The target is a GNAT superfamily N-acetyltransferase from Thermonema.

Target sequence: MEANSSVETIQLALSDEAVLRCKHILCDLYPHIPQEDEAFLFTIRKLQVEGYNLAYIEKNGTAASLVGFRVGENLAWGKYIFIDELATAPKYRHQGLASAIIDWLTDYAKTKKCSKIFLDFVMMDQKAKAWAEQKGFKPYSTRYAITL

Starting minibinder: RSKKEEYDELREIFFPRFAKQLRDQAELANFTNVKPTPEEIEEFEKYFDRYFEILAKEFLEQQ

Every structure and every change in binding here comes from computation, not measurement.

## Round 1: Position 24

Problem: Should the binder mutation p.Asp24Asn be avoided?

Solution: Not necessarily; it is predicted to be neutral. On the binder's first helix, Asp24 only grazes target Tyr108 and Lys112, and Asn grazes just Tyr108. The charge apparently matters little. The starting sequence remains our working design.

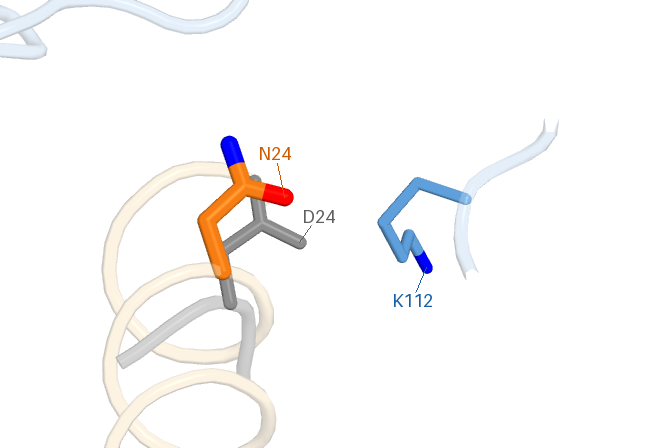
p.Asp24Asn near target Lys112, with the old side chain gray, the new one orange and target residues blue. In every panel, a dashed line is a polar contact in that particular model; the text goes by what most predictions agree on, which may be fewer bonds.

## Round 2: Position 54

Problem: Should we worry that p.Ile54Leu might wreck binding?

Solution: No, it seems to leave predicted binding alone. Ile54, on the second helix, rests against target Phe42, while Leu makes no lasting contact, so that touch looks dispensable. Ile stays.

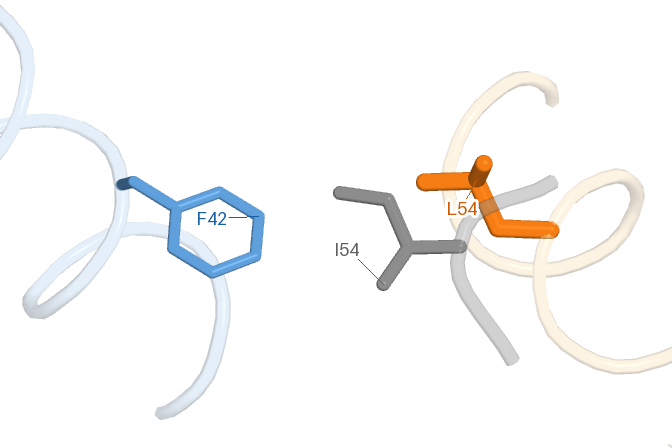
p.Ile54Leu with target Phe42.

## Round 3: Position 40

Problem: Does p.Glu40Val hold the target more firmly than the working design does?

Solution: No, about as firmly in the model. Glu40, on the second helix, meets target loop residue Ser15, and nonpolar Val reaches Leu14 too. Binder Phe18 settles against target Val49, but binder Tyr51 loses target Glu50. These shifts may cancel. Glu stays.

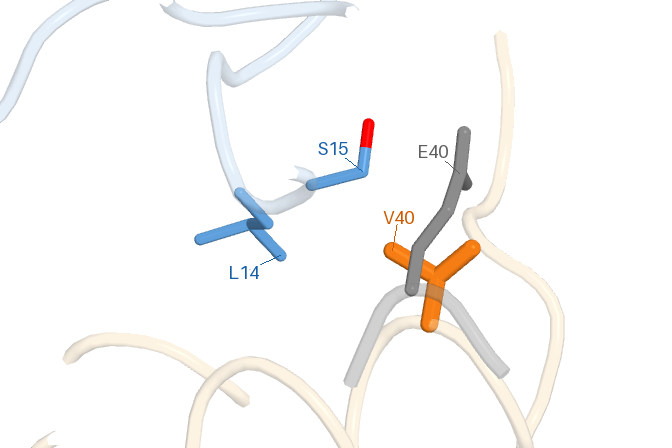
p.Glu40Val with target Leu14 and Ser15.

## Round 4: Position 18

Problem: Suppose we introduce p.Phe18Trp. What happens to binding?

Solution: Predicted binding stays put. From the first helix, either ring merely brushes target Val49, so the extra bulk finds nothing new to grip. Phe stays.

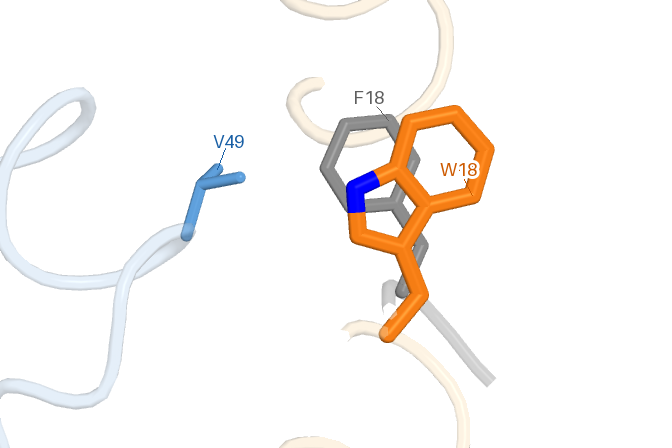
p.Phe18Trp with target Val49.

## Round 5: Position 21

Problem: What happens to binding in the p.Gln21Arg variant?

Solution: It is predicted to go up. Gln21, on the first helix, lies against target Val49 and Gly51 and hydrogen-bonds to the backbone of target Gln48. Arg preserves all this and adds hydrogen bonds to target Asn53 and the Tyr52 backbone. Its reach and multiple donors probably explain the gain. Elsewhere, binder Arg50 meets target Phe42, while binder Tyr47 loses its hydrogen bond to target Asp16. Arg21 enters the working design.

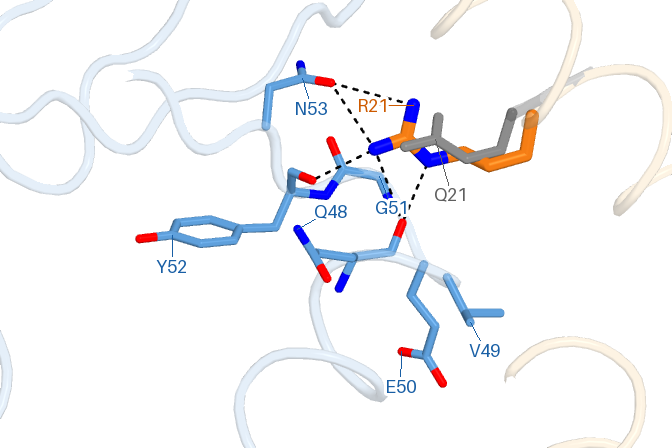
p.Gln21Arg with target Gln48 through Asn53.

## Round 6: Position 32

Problem: Is the p.Thr32Gln variant a stronger or weaker binder than the working design?

Solution: Stronger, by prediction. Thr32, ending the first helix, leans on target Gln11 and Leu12. The longer Gln retains Leu12, lies against target Trp104, and hydrogen-bonds to both Trp104 and the target's Ile10 backbone. Binder Asn33 lets go of that loop, while binder Glu43 gains a salt bridge to target Arg45. Tying loop and helix together with one amide plausibly helps. We carry Gln32 forward.

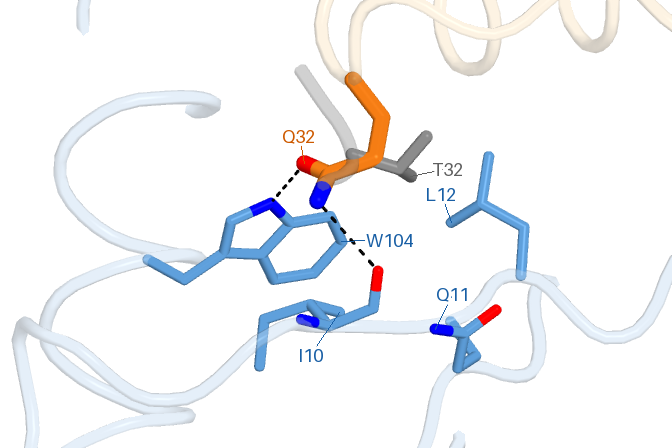
p.Thr32Gln with target Ile10, Gln11, Leu12 and Trp104.

## Round 7: Position 25

Problem: Should p.Gln25Val be avoided?

Solution: Yes, predicted binding drops sharply. First-helix Gln25, initially hydrogen-bonded to target Asn53, by now only skims target Leu14. Val skims Leu12, Leu14 and Asn53. The damage appears nearby: binder Gln32 loses both hydrogen bonds, and binder Arg21 leaves target Val49. Perhaps branched Val shifts the helix. Gln stays.

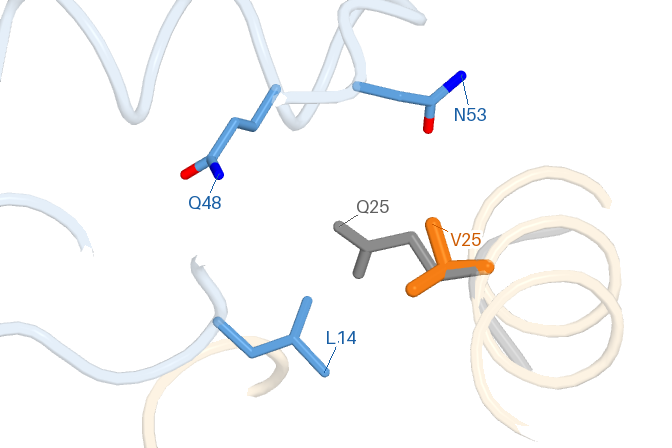
p.Gln25Val with target Leu14, Gln48 and Asn53.

## Round 8: Position 47

Problem: Is there reason to fear that p.Tyr47Phe spoils binding?

Solution: No, predicted binding hardly moves. Second-helix Tyr47 hydrogen-bonds to target Asp16 and lies against it, Phe42 and Arg45. Lacking the hydroxyl, Phe gives up Asp16 but adds target Lys46 and Val49, suggesting that ring packing can compensate. Tyr stays.

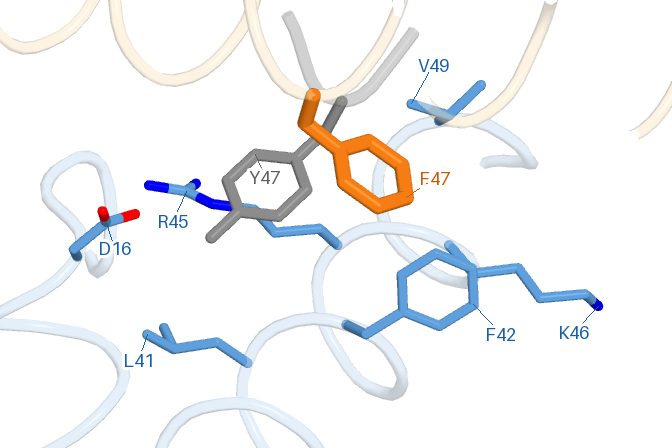
p.Tyr47Phe with target Asp16, Phe42, Arg45, Lys46 and Val49.

## Round 9: Position 18

Problem: Does p.Phe18Asn leave the target bound more firmly?

Solution: No, far less firmly by prediction. Phe18 now rests on target Val49, and with Asn the binder has no reliable placement. Since Trp is tolerated, this position probably needs a large hydrophobic side chain, possibly to support the binder's own fold too. Phe stays.

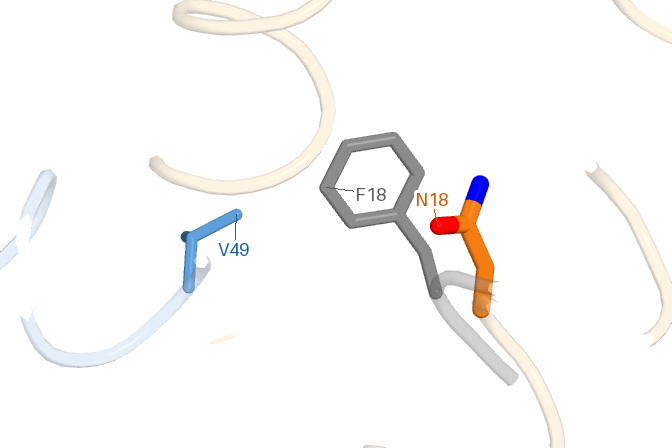
p.Phe18Asn with target Val49.

## Round 10: Position 45

Problem: Say we introduce p.Glu45Arg. How does binding respond?

Solution: It is expected to hold level. Neither residue at this second-helix position keeps contact with the target, which likely explains why reversing the charge does so little. Glu stays.

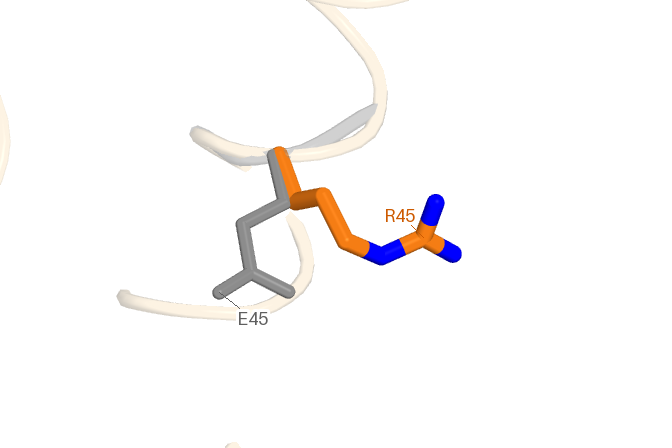
p.Glu45Arg, with no target residue close enough to draw.

## Round 11: Position 29

Problem: What happens to binding in the p.Ala29Val variant?

Solution: It goes down steeply in the model. On the first helix, Ala and Val alike just brush target Leu12 and Leu14, so direct contacts do not explain it. Binder Glu40, Phe44 and Tyr47 all lose interactions, hinting that the added bulk displaces the second helix. Ala stays.

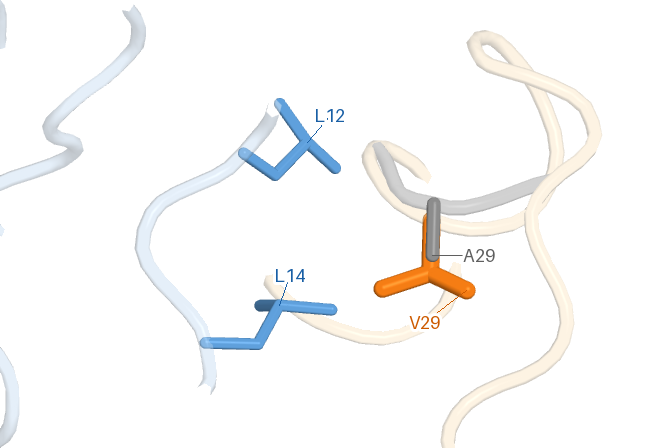
p.Ala29Val with target Leu12 and Leu14.

## Round 12: Position 44

Problem: Is the p.Phe44Arg variant stronger or weaker than the working design?

Solution: Weaker, by prediction. Second-helix Phe44 covers target Gln48 and Val49, whereas Arg finds no stable contact, and binder Tyr47 loses target Asp16. A new salt bridge from binder Arg17 to target Glu50 apparently cannot replace the nonpolar packing. Phe stays.

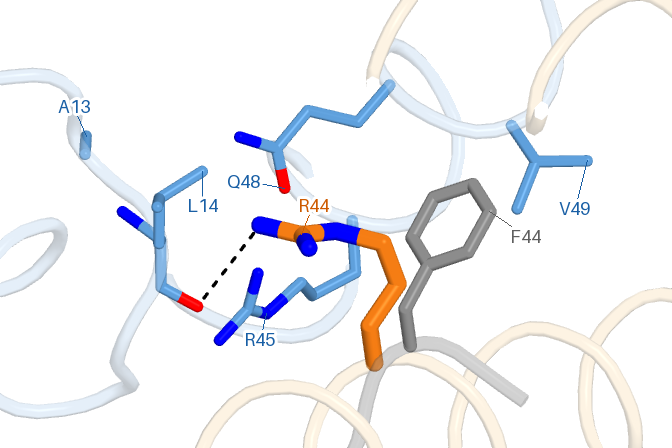
p.Phe44Arg with target Leu14, Arg45, Gln48 and Val49.

## Round 13: Position 31

Problem: Should p.Phe31Ile be avoided?

Solution: Yes, predicted binding falls heavily. First-helix Phe31 lies across Trp104, Asp107, Tyr108 and Thr111 on a target helix. With Ile, no dependable arrangement of the complex emerges. A shorter, branched side chain presumably cannot cover this aromatic-rich surface. Phe stays.

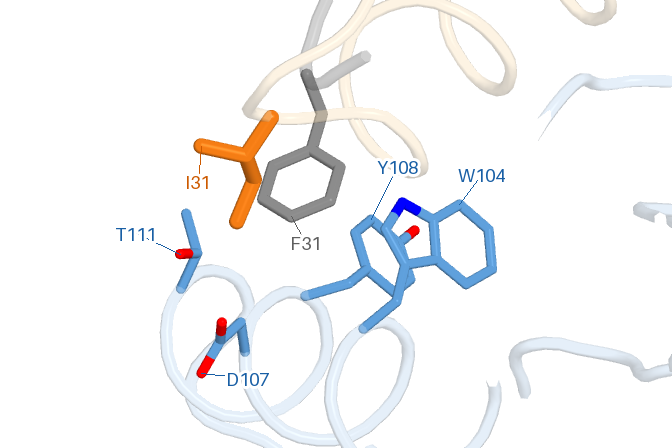
p.Phe31Ile with target Trp104, Asp107, Tyr108 and Thr111.

## Round 14: Position 48

Problem: Should we be concerned that p.Phe48Gln might ruin binding?

Solution: No, it is predicted to enhance it. On the binder's second helix, Phe48 by now hardly reaches target Val49, while Gln nestles against it, though binder Arg21 loses that contact. The flexible side chain may fit better, but this small exchange explains little. Gln48 joins the working design.

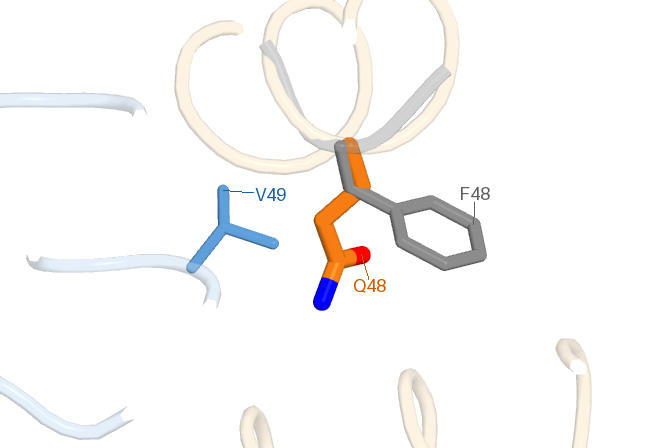
p.Phe48Gln with target Val49.

## Round 15: Position 43

Problem: Is the target held more firmly with p.Glu43Ser?

Solution: No, much less firmly in the model. Second-helix Glu43 forms a salt bridge with target Arg45 and hydrogen-bonds to the backbone of target Asp16, despite that residue's like charge. Ser hydrogen-bonds to both but loses the salt bridge, and binder Arg21 loses its bonds to target Gln48, Tyr52 and Asn53. Glu's length and charge may keep the whole binder aligned. Glu stays.

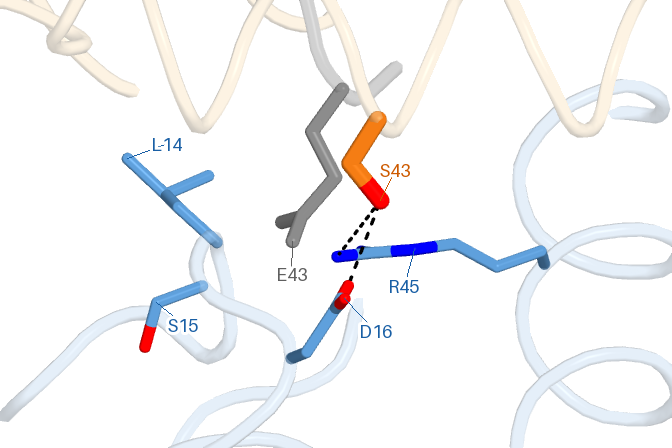
p.Glu43Ser with target Leu14, Ser15, Asp16 and Arg45.

## Round 16: Position 31

Problem: Suppose we introduce p.Phe31Leu. What becomes of binding?

Solution: Predicted binding decreases greatly. Leu, like Ile, leaves the binder's placement uncertain. Hydrophobicity alone thus seems insufficient against target Trp104 and Tyr108; the broad, flat ring probably matters. Phe stays.

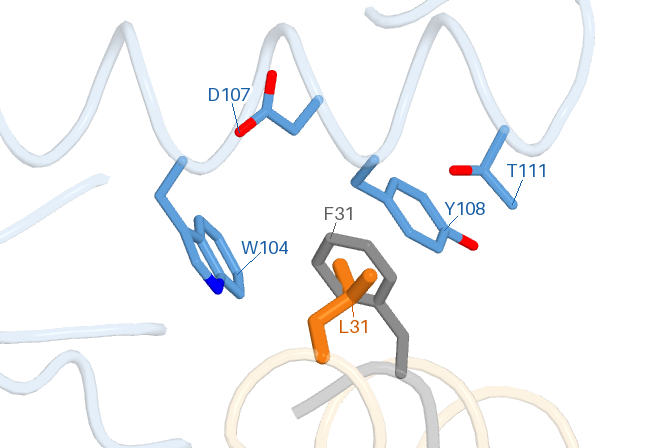
p.Phe31Leu with target Trp104, Asp107, Tyr108 and Thr111.

## Round 17: Position 55

Problem: What happens to binding in the p.Leu55Gln variant?

Solution: It is predicted to rise. Neither side chain at this second-helix position steadily touches the target, so contacts offer no explanation. An effect within the binder is possible. Gln55 is carried forward.

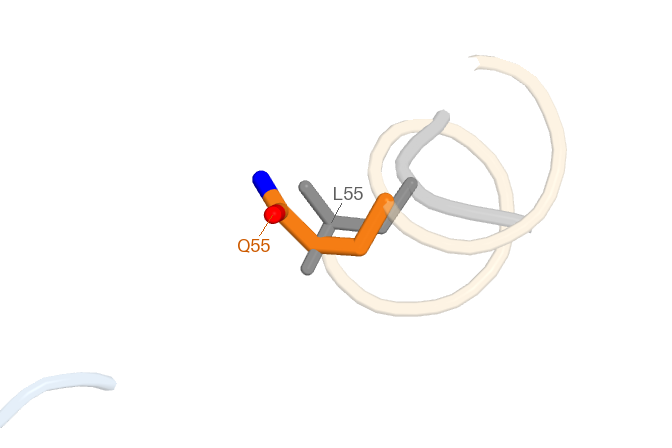
p.Leu55Gln, with no target residue close enough to draw.

## What the target wants

The best design carries p.Gln21Arg/p.Thr32Gln/p.Phe48Gln/p.Leu55Gln and is predicted to bind far better than the start, with a confidently modelled interface.

Final sequence: RSKKEEYDELREIFFPRFAKRLRDQAELANFQNVKPTPEEIEEFEKYQDRYFEIQAKEFLEQQ

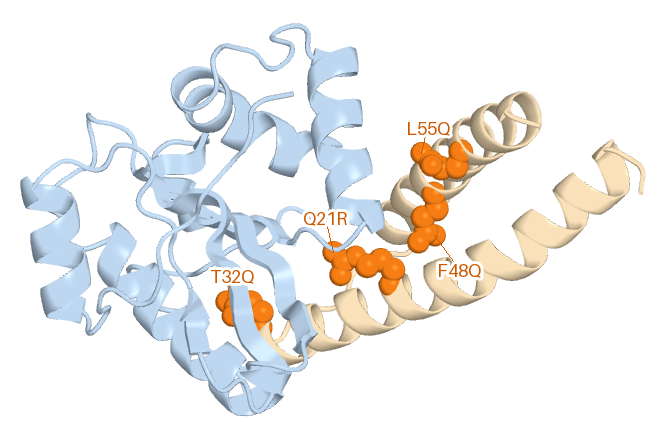
The final complex, with the target pale blue, the binder pale orange and the mutated side chains as orange spheres.

On the binder's first helix, the predictions favor aromatic Phe31 against target Trp104 and Tyr108, and a large ring at 18 by target Val49. They reward long hydrogen-bonding side chains: Arg21 for target Gln48, Tyr52 and Asn53, and Gln32 for target Ile10 and Trp104. Binder Leu28, packed among target Leu12, Phe69, Trp104 and Tyr108, also looks central but is untested.

On the binder's second helix, they favor acidic Glu43 facing target Arg45, nonpolar Phe44 over target Val49, and Gln at 48 and 55. Either Tyr or Phe serves at 47, and positions 24, 40, 45 and 54 tolerate the mutations tried.

They argue against Ile or Leu at 31, Asn at 18, Ser at 43 and Arg at 44, and against Val at 25 or 29, where even side chains that scarcely meet the target can matter greatly.